# Mutating a minibinder against a haloarchaeal CBS domain protein

The target, a CBS domain-containing protein from Halobacteriales: MVTHDTVRDVLVPDFVGASESDSVPASARLLLEERTDHLVVLRGTDPVGLVSTHDLLGRFLTGDAADATLGDVMTTDYETITPDVSVEAAADRFIGSSKPLLVVENGKLMGLLTERDLLTAPQGDPYEQALPIDESTDNTDADAASQGICEDCGAFTRSLTVTDGRSLCSDCLDV

The starting design, a 67-residue minibinder: SRTIRLPARLPGQPEPVEVAIPVDGPDWNESIRRAFQRLGPDLPPEELEFRVLKFKRRFWRALFALQ

Here is the predicted structure of the unmutated complex.
Amino acid sequence: MVTHDTVRDVLVPDFVGASESDSVPASARLLLEERTDHLVVLRGTDPVGLVSTHDLLGRFLTGDAADATLGDVMTTDYETITPDVSVEAAADRFIGSSKPLLVVENGKLMGLLTERDLLTAPQGDPYEQALPIDESTDNTDADAASQGICEDCGAFTRSLTVTDGRSLCSDCLDV
Amino acid sequence: SRTIRLPARLPGQPEPVEVAIPVDGPDWNESIRRAFQRLGPDLPPEELEFRVLKFKRRFWRALFALQ
């Protein structure tokens, strides 16, 4: 299991951000629409918290969600990693925990790394890597997984939507 | 001063509209909200809040791409 990749090479720069004053209900609606389980709470461009769908669900169950804000539910106990860390070392951080890592470089948030991102990242550059076993196949499209390459802009994203026969990221879809 | 310009769709409008937000002050959060209030004055408050949040996702991506 030798890899040539770092966190920078596998990171999808497609995260959901929000502000401390944003409401729990609107944020829950957004996470469902974007098909993602976490959002980063930002103050300007600085990360100040992390919120999971689990956190939001807990707030709905206590009956206080309608007036709650992300500042009320976020955790500041999140962990960070830098983009220069090897994929192998990053994978070790998920042993025993599936919590995402905030990828930060020079104080700036680069994205959110999940264990799924490591497990489903594309293999390296096809021109640098010749895999002899190419059983072919398949990806024929059948799987409406929310991860893949946007057909309009070419970006890799975790929130693809298929519409009119095209797979688009949320940015291209909103245009 | 720098301005981020992004298209946005509003309910009931067939064409996207341009939303332009100056990035030189600490109040871009409120600037986004006011822009959506002007562009969709009939939006219910909870829809306004949700549309602002969706736009902020794209706004942060554009902001992080600036140097």

The site is rich in acidic residues, including the target's D14, D22, E33, E34, D171 and D174. Among them lie a largely nonpolar patch around A26 and L30, and another surface formed by G17, L42 and L109. The binder meets the site mainly with its second helix, while its first helix and first strand reach the edges.

All structures and effects described here come from computation, not from experiment. Each variant is built on the running best, initially the starting design, and compared with it.

## P16V + E49K + F50D

On the binder's second helix, E49 hydrogen-bonds to the target's S23, and F50 rests against R29, L30 and E33. The binder's loop residue P16 only grazes the target's V175.

In this variant, the predicted interaction with the target is greatly weakened, and no reliable pose emerges. Trading an aromatic ring for a carboxylate near the target's E33 could be costly, but the three mutations cannot be separated.

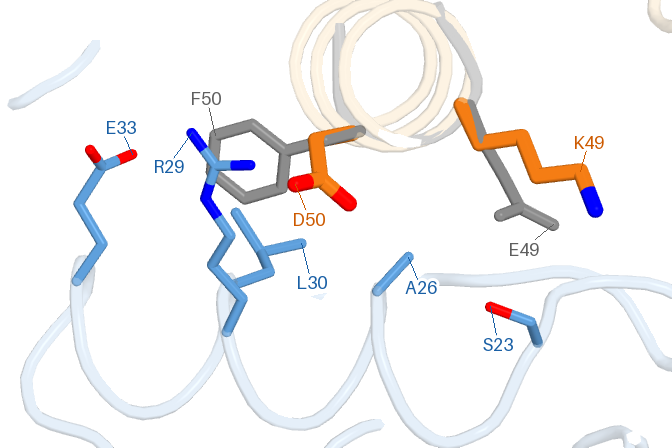
F50D and E49K overlaid on the earlier pose near target S23, R29, L30 and E33, with old side chains in gray, new ones in orange and target residues in blue. Dashes in these pictures mark polar contacts in a single prediction; the text counts only contacts that most of the models share.

## L53N

The binder's L53, midway along the second helix, nestles among the target's A18, D22, A26, S27 and L30.

The L53N variant is predicted to be a far worse binder than the running best, and it cannot be placed with confidence. A likely reason is that asparagine brings a polar amide into a mostly nonpolar patch. It also favors helices less than leucine does.

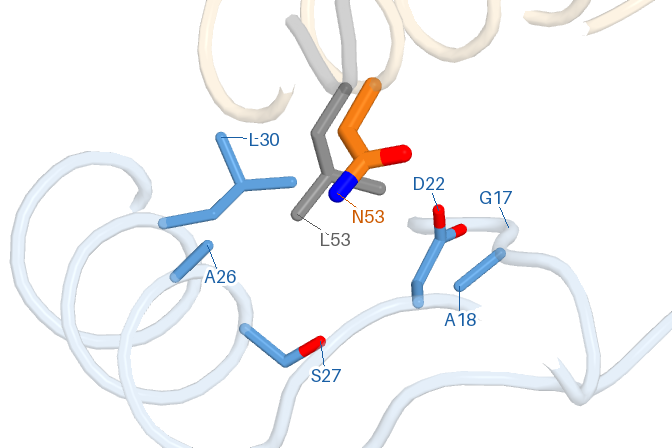
L53N overlaid on the earlier pose, with target A18, D22, A26, S27 and L30.

## E47Y

Near the start of the second helix, the binder's E47 forms a salt bridge with the target's R29.

With tyrosine here, the design is expected to bind more loosely than the running best, and its pose is uncertain. Tyrosine has no charge to offer R29, which suggests that the ion pair helps secure this end of the helix.

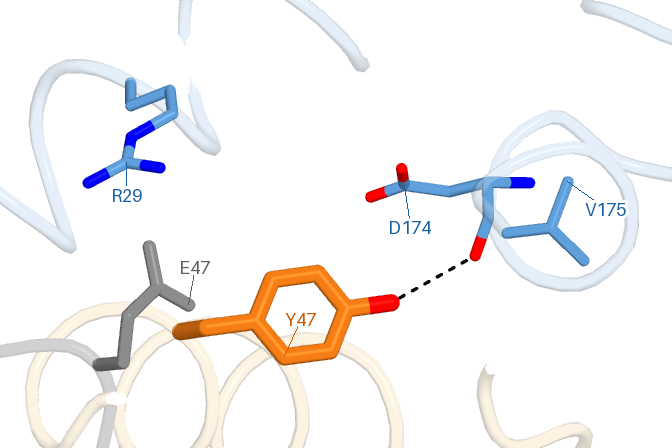
E47Y with target R29, D174 and V175.

## K56R

The binder's K56 both hydrogen-bonds to the target's S19 and pairs with D22.

The K56R variant is predicted to bind less strongly. Arginine keeps the salt bridge to D22, but the S19 bond disappears, as does the contact between binder L53 and target A18. Charge alone seems insufficient here: lysine's compact tip may fit where a broad guanidinium group does not.

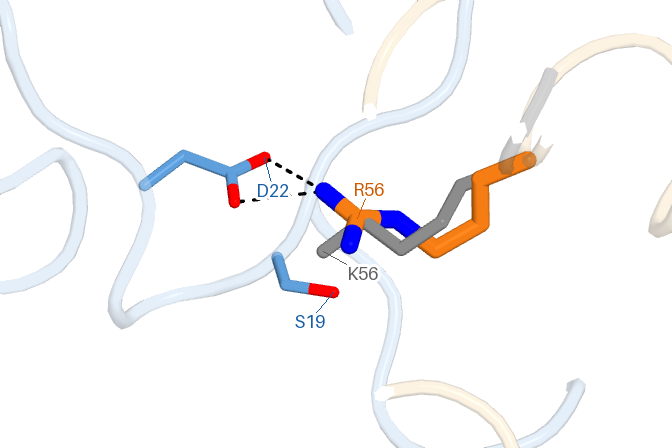
K56R with target S19 and D22.

## E49M + K56Q + F64A

These mutations replace the binder's E49, which bonds to target S23; K56, which engages S19 and D22; and F64, which leans on L109.

The model says the combination severely weakens the interface, leaving no dependable pose. Glutamine cannot form a salt bridge with D22, and alanine gives up most of the nonpolar surface at position 64. Either loss could matter, as could E49M.

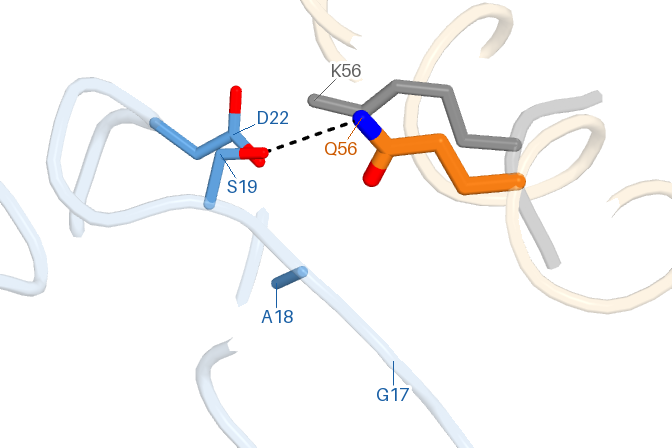
K56Q with target G17, A18, S19 and D22.

## E49D + F50K + R57M

The binder's R57 forms salt bridges with the target's D14, E34 and D171. It changes here along with E49, the partner of target S23, and F50, which covers R29, L30 and E33.

Judged against the running best, this set confers sharply diminished predicted binding, and the binder's placement is unresolved. Methionine would leave the acidic cluster without one of its counter-charges, though the other two mutations may share the blame.

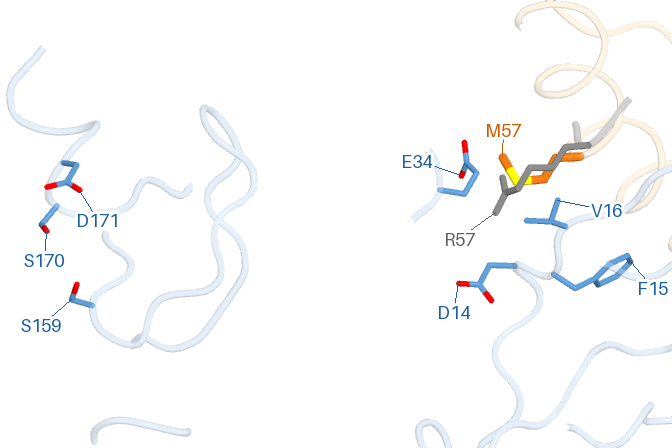
R57M with target D14, F15, V16, E34 and D171.

## E49L + F50H + R58K

The binder's E49 (at target S23) and F50 (at R29, L30 and E33) are mutated together with R58, which only brushes the target's D171 and V175.

The computed interaction is much weaker, with no trustworthy pose. Histidine is smaller and more polar than phenylalanine and may cover its patch less well, but no single mutation is isolated.

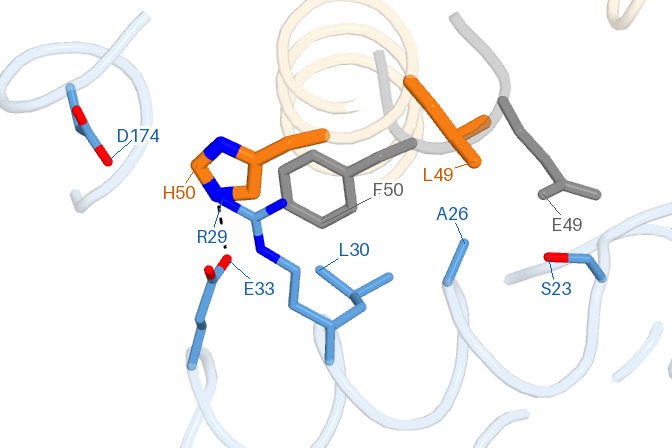
F50H and E49L with target S23, A26, R29, L30 and E33.

## P7A + R9N + F50Y

In the binder's first strand, P7 lies against the target's V175, and R9 in the following loop hydrogen-bonds to that residue's backbone. F50 sits on the target's R29, L30 and E33.

This variant is modelled as a far worse binder than the running best, and it finds no convincing position. Both residues holding V175 change at once, so the loss cannot be pinned on the tyrosine.

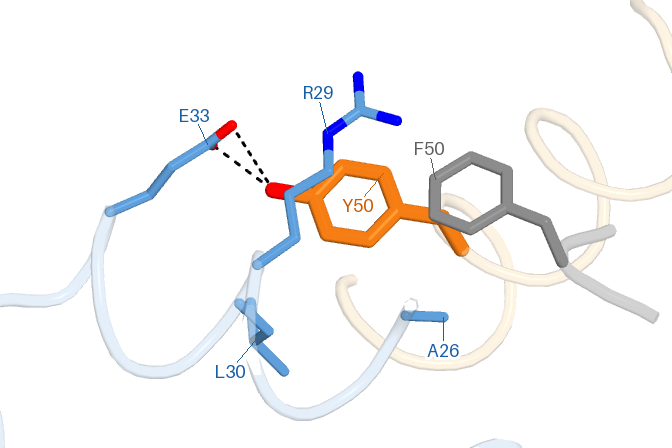
F50Y with target A26, R29, L30 and E33.

## K54R

The binder's K54, on the second helix, lies along the target's E33 and forms salt bridges with E33 and D174.

The resulting design is predicted to bind more tightly, and it becomes the running best. R54 keeps the E33 bridge and now touches L30, although the D174 bridge is absent from this model. Elsewhere, binder R9 gains a salt bridge with target D152. Arginine's longer reach and flat tip may let it serve an acid and a nonpolar neighbor together.

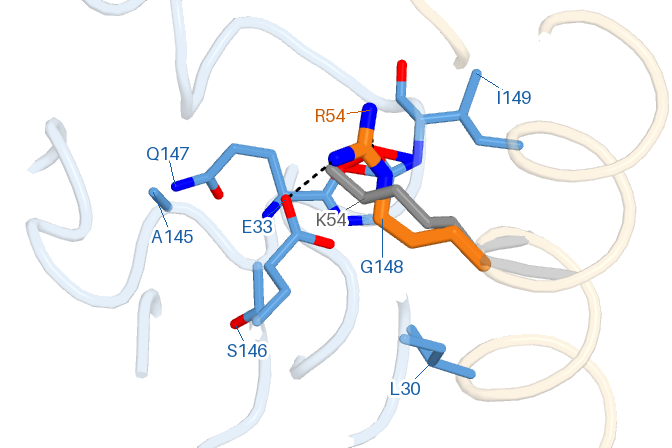
K54R with target L30 and E33, the old binder overlaid on the new pose.

## W60Y

In the running best, the binder's W60 covers the target's G17, A18 and L42 and hydrogen-bonds to the backbone of G44.

The W60Y variant is expected to bind more strongly, and the mutation is carried forward. Tyrosine covers the same residues but bonds to target S19 instead. The pose shifts: binder F64 reaches target L42, while binder R9 leaves D152 and binder E49 leaves A26. The smaller ring and its hydroxyl plausibly let the helix settle into a better fit.

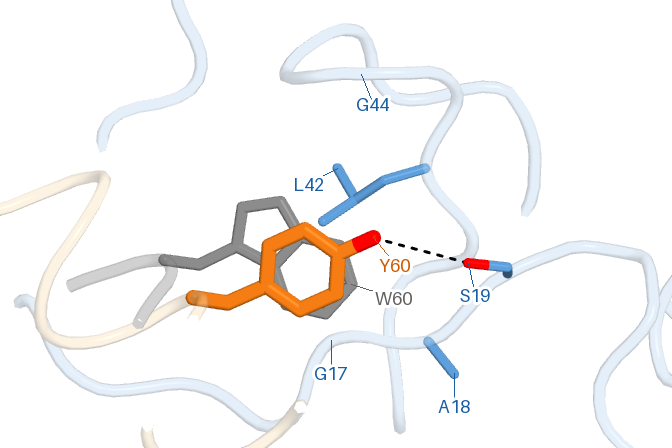
W60Y with target G17, A18, S19, L42 and G44.

## E49A + F50Y + L53A

At this point the binder's E49 bonds to target S23, F50 contacts R29 and L30, and L53 fills the space among A18, D22, A26, S27 and L30.

The model says this trio strengthens the interface, so all three mutations join the running best. Y50 stays against R29 and adds a hydrogen bond to E33. Both alanines make only glancing contact, and binder R57 now lies against target L30.

The new hydrogen bond may help, and smaller side chains may ease the helix's approach, but the credit belongs to the set. F50Y also appeared in a variant that fared badly, so its company or the background evidently matters. Position 53 need not be large, which suggests that asparagine's problem was its polarity or poor fit to a helix.

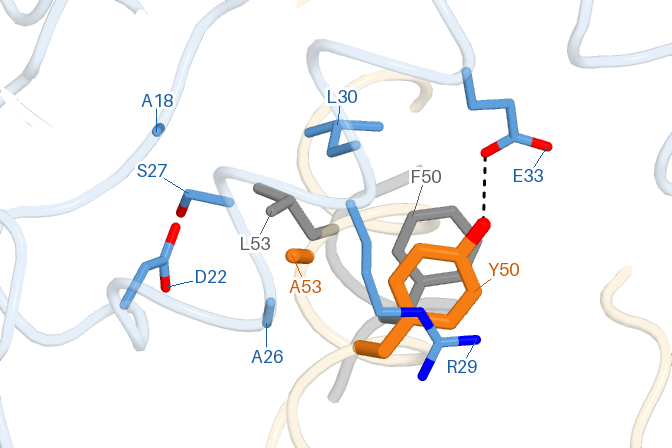
F50Y and L53A with target D22, A26, R29, L30 and E33.

## L63Y

Toward the end of the second helix, the binder's L63 touches the target's loop residue T45.

Relative to the running best, L63Y confers diminished predicted binding. Tyrosine still meets T45, and the binder's W28 and N29 gain contacts with target T45 and S21, respectively. However, binder Y60 loses its bond to S19, and binder F64 loses L42. The bulkier ring seems to pull its neighbors away from more valuable contacts.

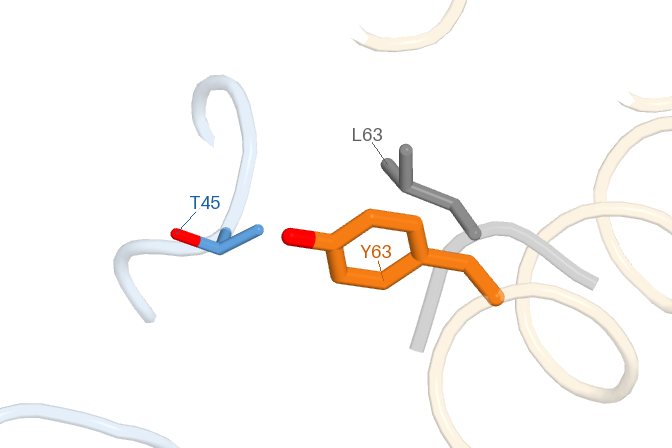
L63Y with target T45.

## W28R

The binder's W28, on the first helix, lies against the target's G44.

In the W28R variant, the predicted interaction is drastically weakened, and the pose is no longer well defined. Glycine leaves the backbone exposed, a surface that a flat ring probably covers better than a flexible, charged chain. The tryptophan may also support the binder's own fold.

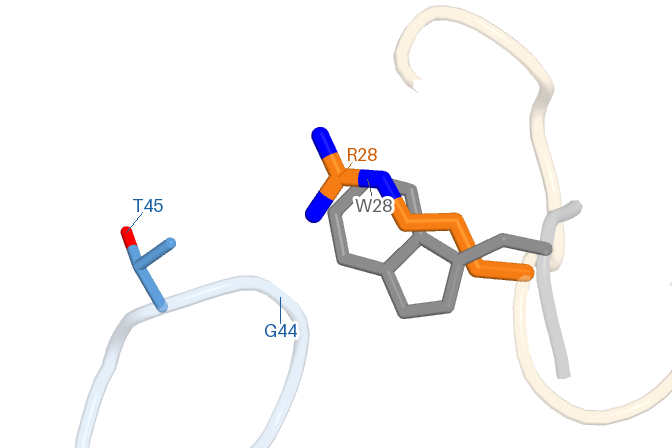
W28R overlaid on the earlier pose, with target G44 and T45.

## T3A

T3 lies in the binder's first strand and makes no lasting contact with the target.

The T3A variant is expected to be about as good a binder as the running best, which stays unchanged. Alanine does not engage the target either, consistent with a position outside the interface.

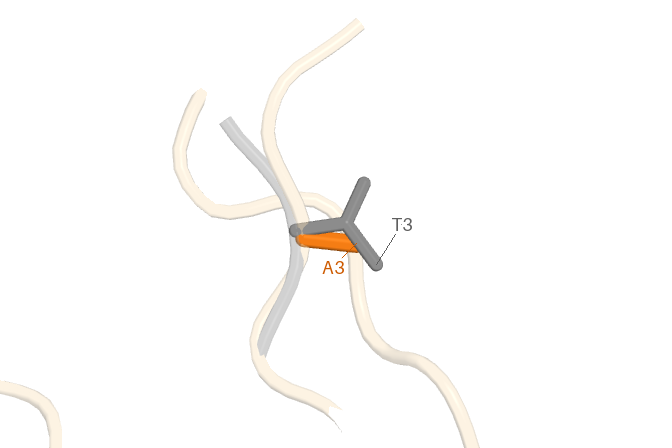
T3A, with no target residue near enough to draw.

## R38A

R38, on the binder's first helix, has no regular partner on the target.

The resulting design is computed to bind about as tightly as the running best and is not adopted. A38 is equally uninvolved. Even against an acidic target, a positive charge away from the site seems to add little.

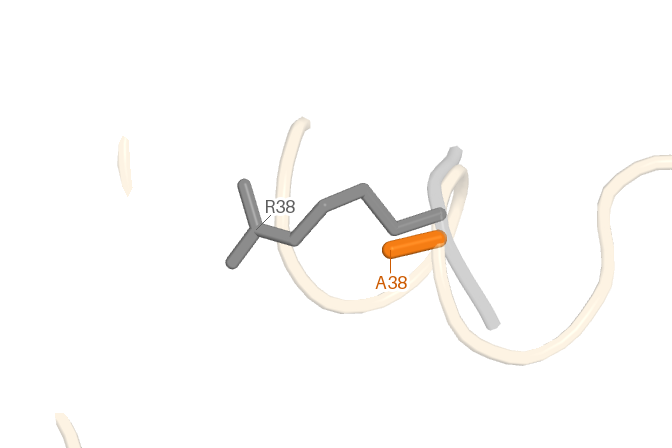
R38A, with no target residue close enough to show.

## R58A

In the running best, the binder's R58 lies against the target's D171 and forms a salt bridge with it.

The R58A variant is predicted to bind about as strongly, and the running best stands. Alanine still touches D171, while binder R54 picks up a salt bridge to target E34. That new pair may offset the loss, or R58 may be redundant, since binder R61 also serves D171.

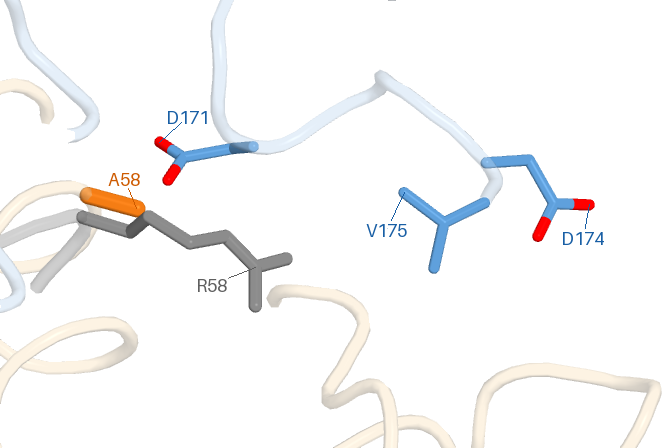
R58A with target D171, D174 and V175.

## A53M + R58A + F64W

The binder's A53 skims the target's A26 and L30, R58 pairs with D171, and F64 sits among F15, L42, T45 and L109.

The model says these mutations leave the interface about as strong as before, and they are not kept. M53 contacts the target's D22, A26, S27 and L30, while A58 loses touch with the target. W64 keeps F15, L42 and T45, reaches K108 and hydrogen-bonds to the backbone of L109.

Other contacts rearrange too. Binder Y50 gains target L30 and R54 gains E34, but binder R57 leaves L30, and Y60 loses both A18 and S19. Gains and losses may simply cancel.

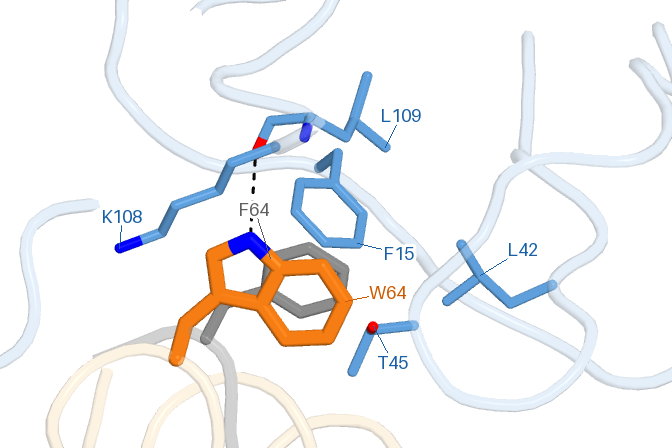
F64W with target F15, L42, T45, K108 and L109.

## The final design

The best design overall carries E49A + F50Y + L53A + K54R + W60Y: SRTIRLPARLPGQPEPVEVAIPVDGPDWNESIRRAFQRLGPDLPPEELAYRVARFKRRFYRALFALQ

It is predicted to bind far better than the starting design, and its modelled interface is confident. In this final model, binder R54 pairs with both target E33 and D174.

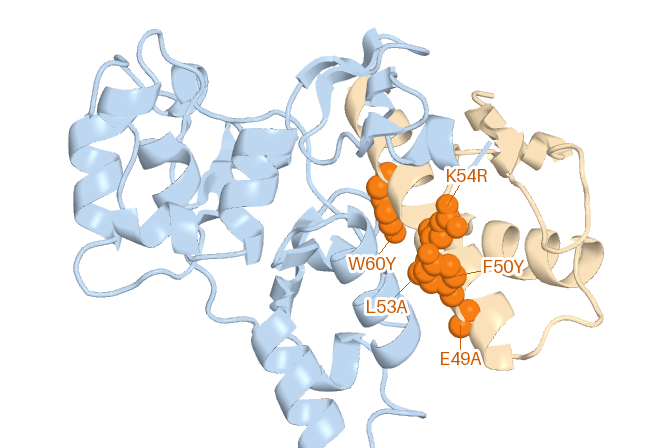
The final complex, with the target in pale blue, the binder in pale orange and side chains that differ from the start as orange spheres.

## What this target wants from a binder

The predictions favor a helix that lays positive charges along the target's acids. That means arginine at binder position 54 for E33 and D174, and lysine at 56 for D22 and S19. R57 and R61 address D14, E34 and D171, though neither was tested alone. Glutamate at 47 answers the target's R29.

Aromatic rings carry much of the rest. The models favor tryptophan at binder position 28 against G44, and tyrosine at 60 to cover G17, A18 and L42 while bonding to S19. Tyrosine at 50 works alongside alanines at 49 and 53. Position 64 suits phenylalanine against the target's L42 and L109, with tryptophan tolerated in one combination. Position 53 appears to accept nonpolar side chains of several sizes, and positions 3, 38 and 58 each tolerate alanine.

The predictions argue against asparagine at binder position 53, arginine at 28 or 56, and tyrosine at 47 or 63. Charged residues or histidine at 50 are suspect, though they were seen only in combinations. Extra bulk deserves caution wherever it might disturb the fit of Y60.